Side-chain changes in a minibinder against human interleukin-19

Target, human interleukin-19: LRRCLISTDMHHIEESFQEIKRAIQAKDTFPNVTILSTLETLQIIKPLDVCCVTKNLLAFYVDRVFKDHQEPNPKILRKISSIANSFLYMQKTLRQCQEQRQCHCRQEATNATRVIHDNYDQLEVHAAAIKSLGELDVFLAWINKNHEVMFSA

Starting binder, a helical design of 69 residues: SREERADQTLLLVQRLLHRLRREVRAGASPEVVRRIQAAIRAAFAEFRRLTGGKDLDEEQFLRSYLDNP

Computed backbone of the complex, before any changes:
């Protein structure tokens, strides 16, 4: 099997996020709530679960967070756009790899994703978007932790 | 300056993308949608001209937003 996540995409995303992290997280008006909460507590990880959660969270960011956010600082907007492009590439890479390995969502992974969408829906949309952008460090840390499991089989 | 124009153009692209999303959700006619999409393409082409195309792969980015607003 071929490697399904491109390490260069992850490095670029991490570098770009570090440049804007402080500014984005400073705008979070709900610091005691975590939208990605179930990601932090999801402890039973099998390769299929990692594939499913990664696919669903990439879609969450691409379909909701990046499209909902309105960024007034054009320098920050450039970095967000670059990160979004990298997420689109990761979606493409993951789709290509699924032809050789079925990415089936178990109920626990599906439920974890549903809770994330519910958490997002409970906030005003612009506040939810900026908060989710600030939580990229949670998602990226989760990918780094679980990346070897997903692609080592 | 050139950098300031690029910044303002990117902000314009963002505003137009959000307008497109609102109009599609509101059931705007294909003619209205095509007009906004044309404005986005023009603004993005200007952004690329001002920045020398350094923020490459924006074509894939724009297609994602234009196709799935």
């Amino acid at each position: 099997l071929r490697r399904c996540l491109i390490s260069t995409d992850m490095h670029h995303i991490e570098e770009s996020f570090q440049e804007i992290k402080r500014a984005i997280q400073a705008k979070d008006t709900f610091p005691n709530v975590t939208i990605l909460s179930t990601l932090e507590t999801l402890q039973i990880i099998k390769p299929l679960d990692v594939c499913c959660v990664t696919k669903n969270l990439l879609a969450f960011y691409v379909d909701r967070v990046f499209k909902d956010h309105q960024e007034p600082n054009p320098k920050i907007l450039r970095k967000i756009s670059s990160i979004a492009n990298s997420f689109l590439y990761m979606q493409k890479t993951l789709r290509q790899c699924q032809e050789q390995r079925q990415c089936h969502c178990r109920q626990e992974a599906t439920n974890a994703t549903r809770v994330i969408h519910d958490n997002y829906d409970q906030l005003e949309v612009h506040a939810a978007a900026i908060k989710s952008l600030g939580e990229l460090d949670v998602f990226l840390a989760w990918i780094n932790k679980n990346h070897e499991v997903m692609f080592s089989a | 300056s050139r950098e300031e124009r690029a910044d303002q153009t990117l902000l314009l692209v963002q505003r137009l993308l959000h307008r497109l999303r609102r109009e599609v959700r509101a059931g705007a006619s294909p003619e209205v949608v095509r007009r906004i999409q044309a404005a986005i393409r023009a603004a993005f082409a200007e952004f690329r001209r001002l920045t020398g195309g350094k923020d490459l792969d924006e074509e894939q980015f724009l297609r994602s937003y234009l196709d799935n607003p």

The site covered two target helices and the loop between them, roughly Val62 to Tyr89. Binder helix 1 placed Glu3 and Asp7 at a basic patch formed by target Lys75 and Arg78, and laid Leu10 and Leu11 over target Pro72, Pro74, Leu77 and Arg78. Further along, binder Gln14, His18 and Arg21 made polar contacts with the target stretch from Lys67 to Glu71. Binder helix 3 faced target Lys67, Ala84, Asn85, Leu88 and Tyr89.

All structures and binding outcomes described here were computed, and none was measured. Each trial mutated the running best, initially the starting design, and was compared with it.

1. R15Q, in helix 1, was predicted to be tolerated, with no real change in rank. Neither the arginine nor the glutamine held a lasting contact with the target, which probably explains why removing the positive charge mattered so little. The starting design remained the running best.

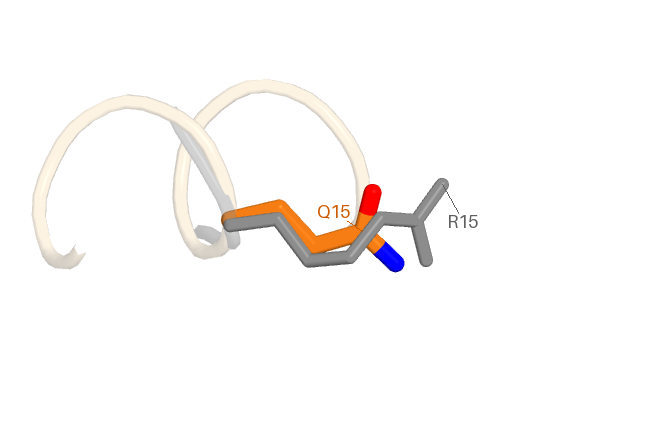
R15Q, with the old side chain in gray and the new one in orange; target residues, blue in the close-ups, are too distant to appear here. Here and below, any dashes link polar atoms that lie close in one sampled model; the description keeps to bonds found in a majority of the models.

2. D57Y, in helix 3, ranked about level with the running best and was not kept. The aspartate had only grazed target Asn85 and Tyr89, whereas the tyrosine lay against target Ser81 and hydrogen-bonded to it. Elsewhere, binder His18 lost its hold on target Gln70, so gains along one helix may have been offset along the other.

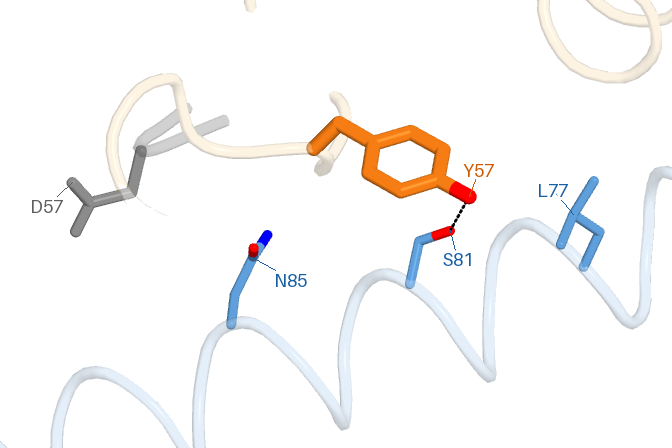
D57Y with target Leu77, Ser81 and Asn85, the old binder overlaid on the new pose.

3. S64H, in helix 3, came out slightly ahead in the prediction. The serine had touched only Leu88 of the target. Histidine kept that contact and also reached target Val62 and Lys67, which suggests that its ring covered a largely nonpolar patch that serine was too small to span. The mutation was carried forward.

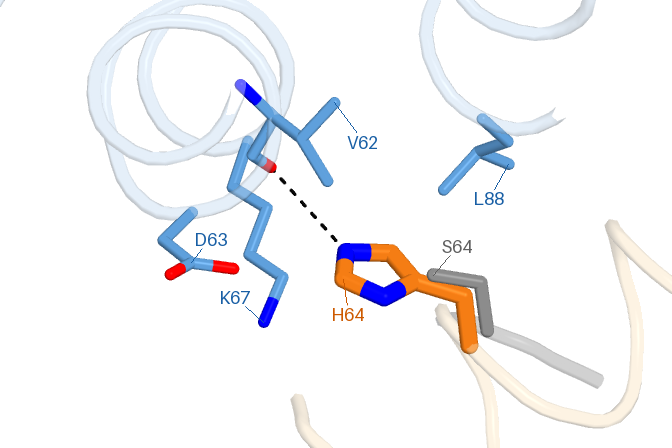
S64H among target Val62, Asp63, Lys67 and Leu88.

4. Q14H, in helix 1, ranked slightly lower and was dropped. The glutamine had rested against target Gln70, Glu71 and Leu77 while hydrogen-bonding to the Glu71 backbone. Histidine retained Leu77 and found a hydrogen bond to target Ser81, but let go of the loop. The new bond apparently did not quite replace that grip.

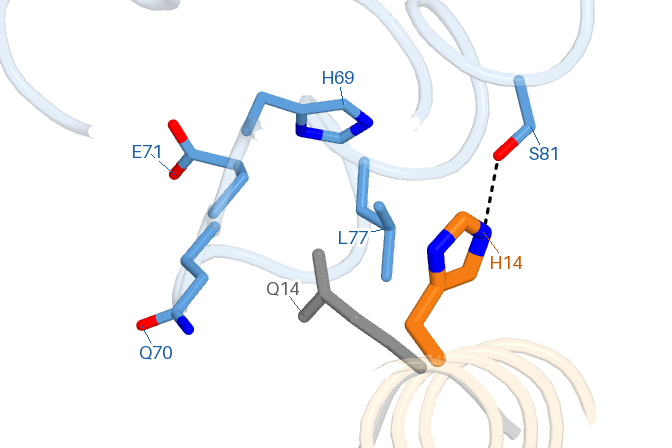
Q14H beside target His69, Gln70, Glu71, Leu77 and Ser81.

5. Q60T, in helix 3, left the modelled interaction about as strong as before. The shorter threonine still met target Leu88 but lacked the glutamine's hydrogen bond to the backbone of target Asn85. That bond may have been dispensable, or balanced by a new one between binder His64 and target Asp63. Glutamine was retained.

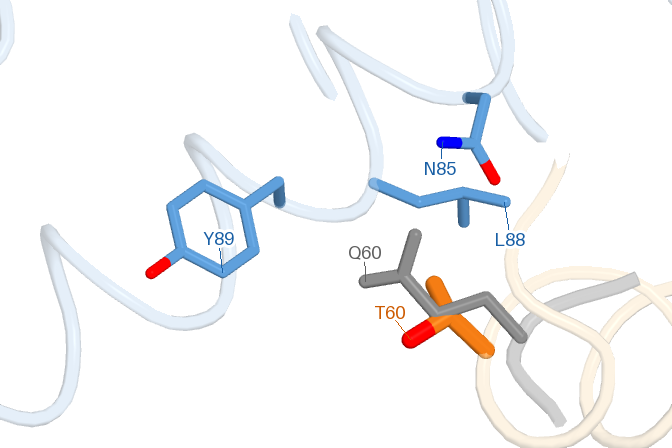
Q60T with target Asn85, Leu88 and Tyr89.

6. H64F, in helix 3, came out even in the prediction. Phenylalanine covered target Val62, Lys67 and Leu88, as histidine had, and added target Phe66, while binder Tyr65 lost contact with Lys67. Once a side chain was large enough to span this patch, greater hydrophobicity seemed to add little. Histidine stayed in the running best.

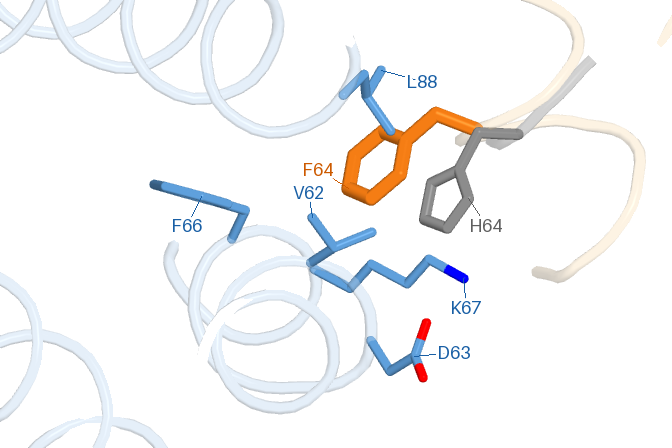
H64F facing target Val62, Asp63, Phe66, Lys67 and Leu88.

7. With Q14K, in helix 1, the modelled interaction got weaker. Lysine kept target Leu77 and formed hydrogen bonds to target His69 and the Phe66 backbone, but gave up Gln70 and Glu71. Binder His18 also lost its hydrogen bond to target Gln70. Both replacements of binder Gln14 had found new partners and still fallen behind, pointing to a specific fit between the neutral amide and the target loop. The mutation was discarded.

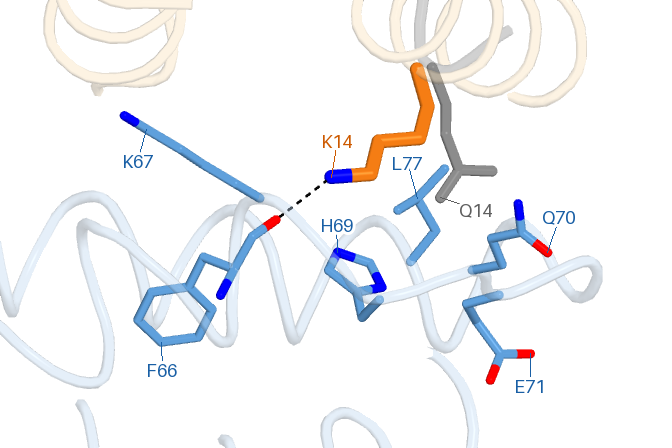
Q14K with target Phe66, Lys67, His69, Gln70, Glu71 and Leu77.

8. D67E, at the end of helix 3, made no appreciable difference to the ranking and was not adopted. It lengthened the side chain without altering its charge, and neither version engaged the target consistently. The salt bridges from binder Glu3 to target Lys75 and from binder Asp7 to target Arg78 both disappeared, a reminder that distant contacts can vary between models without changing the outcome.

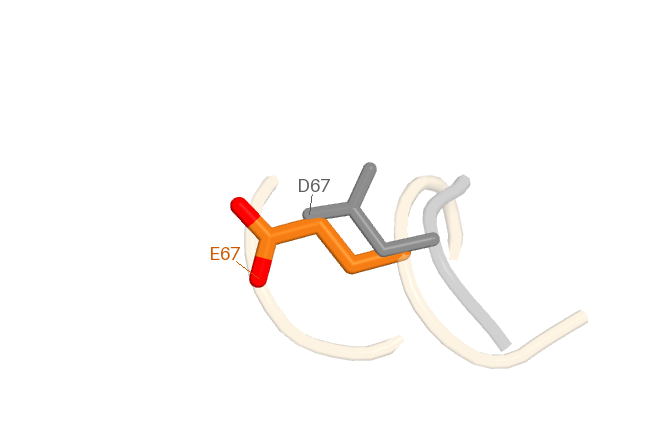
D67E, with no target residue near enough to be shown.

9. H18Y, in helix 1, was predicted to be damaging. The histidine had hydrogen-bonded to target Gln70 and to the backbone of target His69. Tyrosine still leaned on target Asp68 and Gln70, but its hydrogen bond went to target His126 instead. The compact imidazole probably placed its polar atoms at the right distance for the loop, which the longer phenol could not do. Histidine was kept.

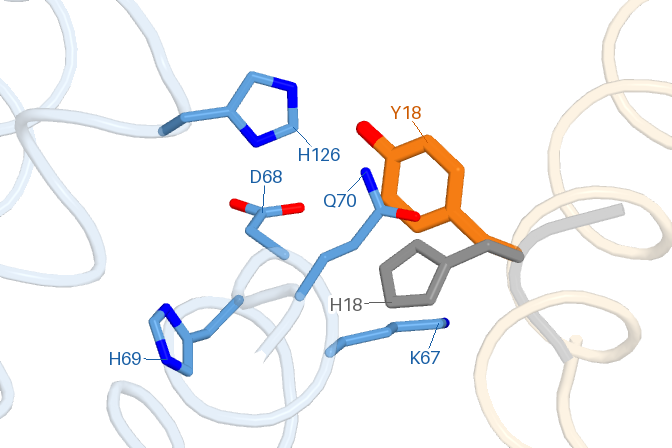
H18Y near target Lys67, Asp68, His69, Gln70 and His126.

10. E3W, near the start of helix 1, was expected to reduce affinity and was rejected. The glutamate's salt bridge with target Lys75 gave way to a glancing contact between tryptophan and target Arg78, and binder Asp7 lost its own bridge to Lys75. Since the Glu3 bridge had vanished harmlessly in other trials, the cost may have come from leaving Lys75 without either acid, or from the bulky ring itself.

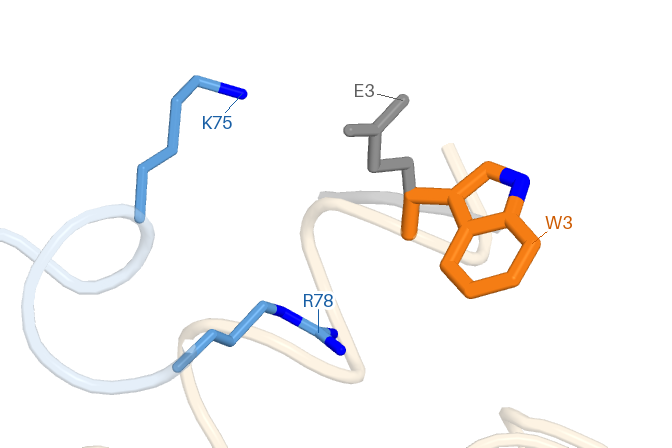
E3W with target Lys75 and Arg78.

11. Y65F, in helix 3, ranked slightly higher. The tyrosine had lain against target Lys67; without the hydroxyl, the ring kept that contact and also met target Phe66. No other contacts changed, so a plausible reading is that a wholly nonpolar ring settled more comfortably here. The running best now carried S64H/Y65F.

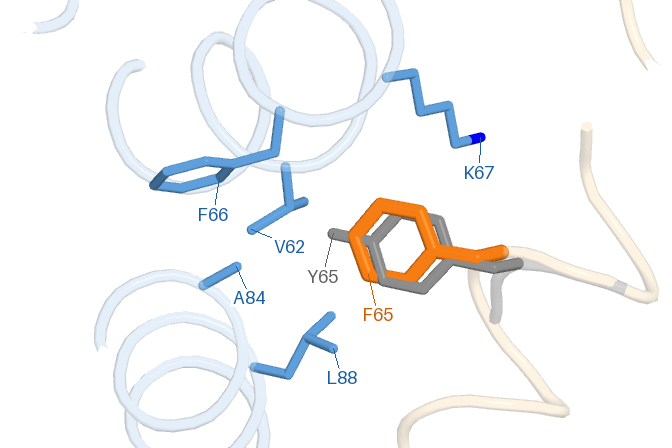
Y65F among target Val62, Phe66, Lys67, Ala84 and Leu88.

12. T51W, in helix 2, was predicted to be tolerated but offered no advantage. Threonine had scarcely reached target Arg78, whereas tryptophan packed against it. At the same time, binder Asp55 lost a salt bridge that it had been making with this arginine, so one interaction may simply have replaced another. The running best was unchanged.

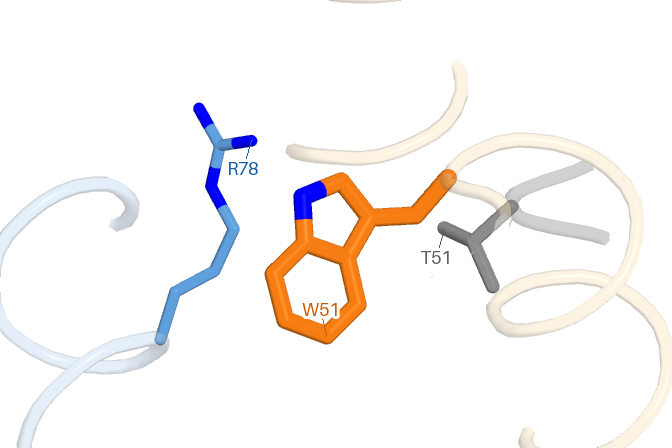
T51W next to target Arg78.

13. D7S, in helix 1, came out behind in the prediction and was set aside. Serine preserved the contact with target Pro74 but could not reproduce the aspartate's salt bridges to target Lys75 and Arg78. The bridges from binder Glu3 and Asp55 went too. A small neutral residue here appeared to leave the target's basic patch poorly engaged.

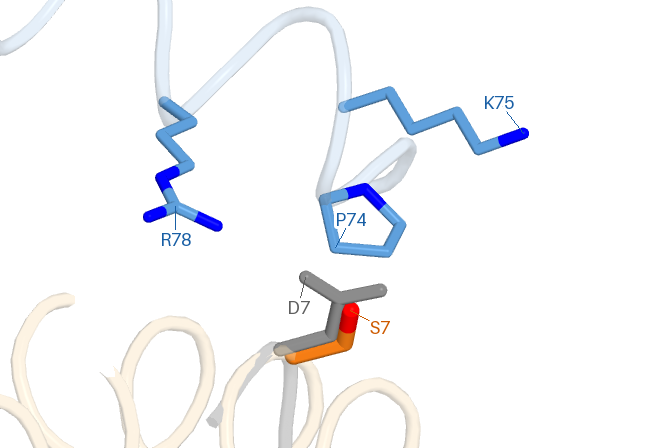
D7S with target Pro74, Lys75 and Arg78.

14. D55Y, in the loop before helix 3, ranked neither higher nor lower. The aspartate's salt bridge with target Arg78 was exchanged for tyrosine packing against the same residue. Arginine can pair with acids or lie against aromatic rings, and here the two arrangements seemed roughly equivalent. Aspartate was retained.

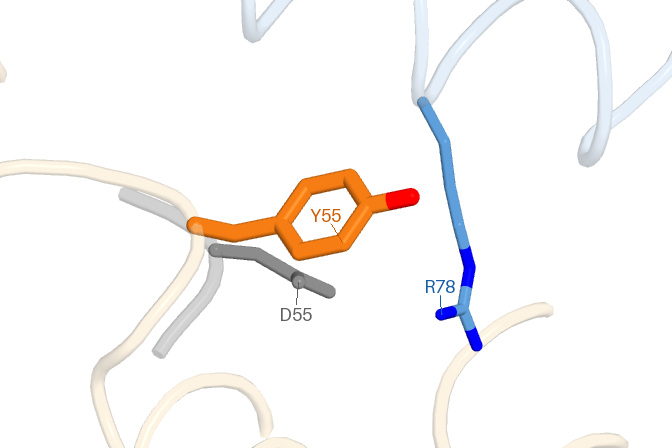
D55Y alongside target Arg78.

15. D57Y, in helix 3, now tried on the S64H/Y65F design, again came out level in the prediction. Where aspartate had only brushed target Asn85, tyrosine contacted target Ser82 and Asn85 and hydrogen-bonded to target Asp9. However, binder Asp7 lost its bridge to target Arg78, and binder His18 its hydrogen bond to target Gln70. As in trial 2, helix 3 seemed to gain at the expense of helix 1, and the mutation was left out.

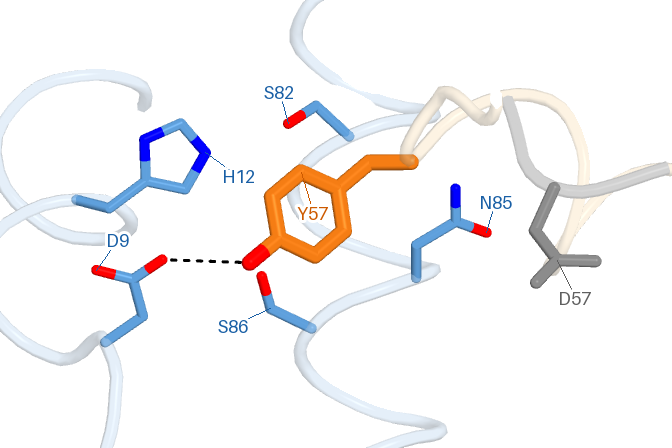
D57Y with target Asp9, His12, Ser82, Asn85 and Ser86, the old binder superimposed on the new pose.

16. H64L, in helix 3, left predicted affinity essentially unchanged. Leucine held on to target Val62 and Leu88. The histidine's packing with target Lys67 and hydrogen bond to the Val62 backbone were lost, while the leucine's backbone bonded to Lys67. With histidine, phenylalanine and leucine performing alike, reaching both Val62 and Leu88 probably mattered more than having a ring. Histidine remained.

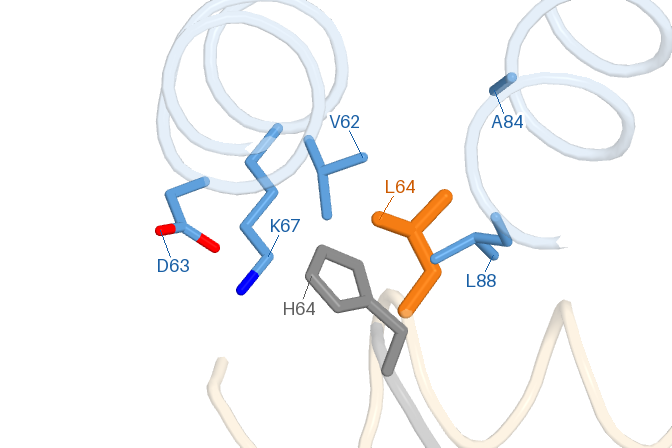
H64L facing target Val62, Asp63, Lys67, Ala84 and Leu88.

17. N68E, in the binder's C-terminal loop, ranked lower and was not kept. The asparagine had used its backbone to hydrogen-bond to target Lys67, whereas glutamate packed against that lysine and formed a salt bridge. These local contacts do not explain the decline. Losses elsewhere, including binder Leu11 with target Pro72 and binder Gln60 with target Asn85, may have contributed, although each had also occurred in neutral trials.

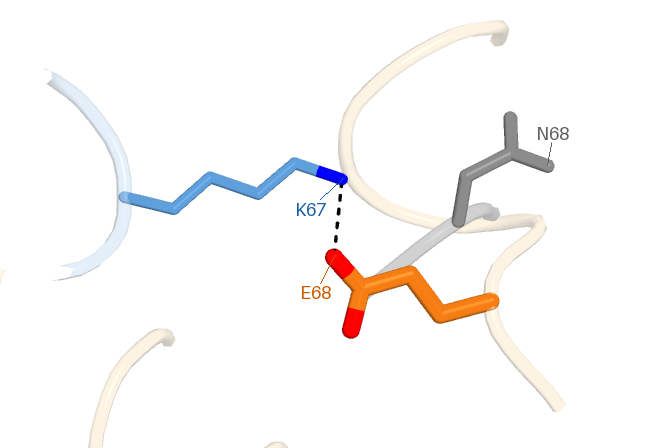
N68E beside target Lys67.

18. D7Y, in helix 1, was predicted to be tolerated, ranking about the same. Like serine in trial 13, tyrosine gave up the salt bridges to target Lys75 and Arg78, but it lay against Lys75 as well as Pro74. Negative charge was therefore not essential in the model, and ring packing may have compensated in a way that serine could not. The running best kept its aspartate.

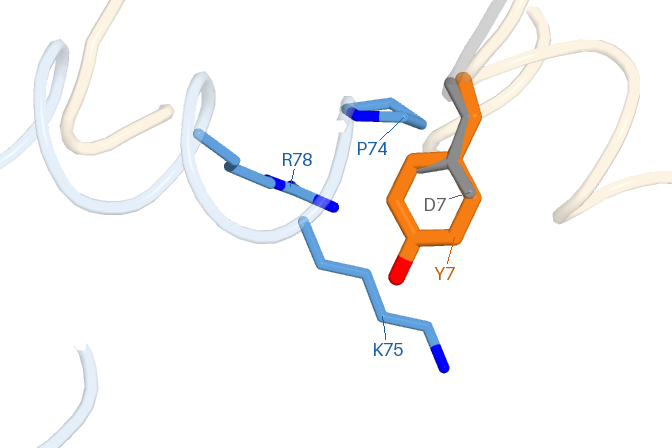
D7Y with target Pro74, Lys75 and Arg78.

19. With E58A, in helix 3, the modelled interaction got stronger, and the mutation was kept. Glutamate had made no stable contact with the target, whereas alanine sat against target Ser81. Neighbouring binder Asp57 gained packing and a hydrogen bond with target Ser82. Binder His18 traded its bond to target Gln70 for one to the Lys67 backbone, which binder Arg21 released. The small, helix-favoring alanine may have let helix 3 seat more closely, though the effects of size and charge were not separated.

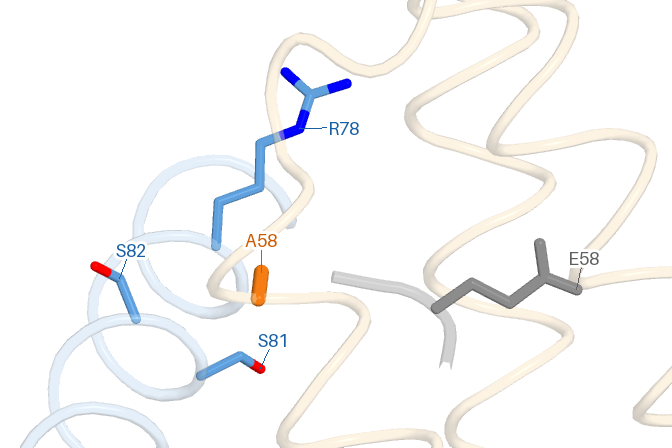
E58A with target Arg78, Ser81 and Ser82, the old binder overlaid on the new pose.

The best design overall carried E58A/S64H/Y65F. It ranked far higher than the starting design, and its interface was predicted with confidence.

Final sequence: SREERADQTLLLVQRLLHRLRREVRAGASPEVVRRIQAAIRAAFAEFRRLTGGKDLDAEQFLRHFLDNP

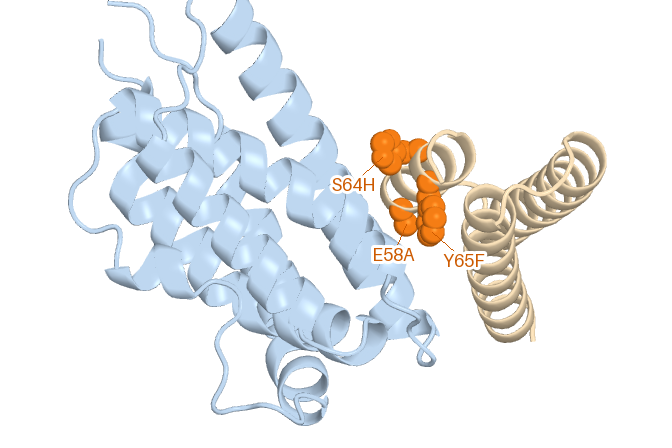
The whole final complex, with the target in pale blue, the binder in pale orange and the side chains changed by E58A/S64H/Y65F as orange spheres.

Against this target, the predictions favored precise polar contacts from binder helix 1. Gln14 and His18 bonded to the backbone of the target loop, and every replacement tried at either position ranked lower. They were flanked by binder Leu10 and Leu11, which supplied nonpolar packing, and Arg21, which paired with target Asp68; those positions were not varied. At the target's basic patch, binder position 7 was served by an acid or a large ring, but not by serine. Position 3 fared better with glutamate than tryptophan, although it made no steady contact in the final model.

On binder helix 3, the predictions favored side chains sized to the surface around binder Phe61: a small alanine at 58 against target Ser81, a residue at 64 large enough to span target Val62 and Leu88, and, by a slight margin, phenylalanine over tyrosine at 65. Aromatic rings at binder positions 51, 55 and 57 brought no net benefit, and glutamate at 68 was disfavored despite its salt bridge. Above all, the models argued against giving up the hydrogen bonds to the target loop in exchange for new contacts elsewhere.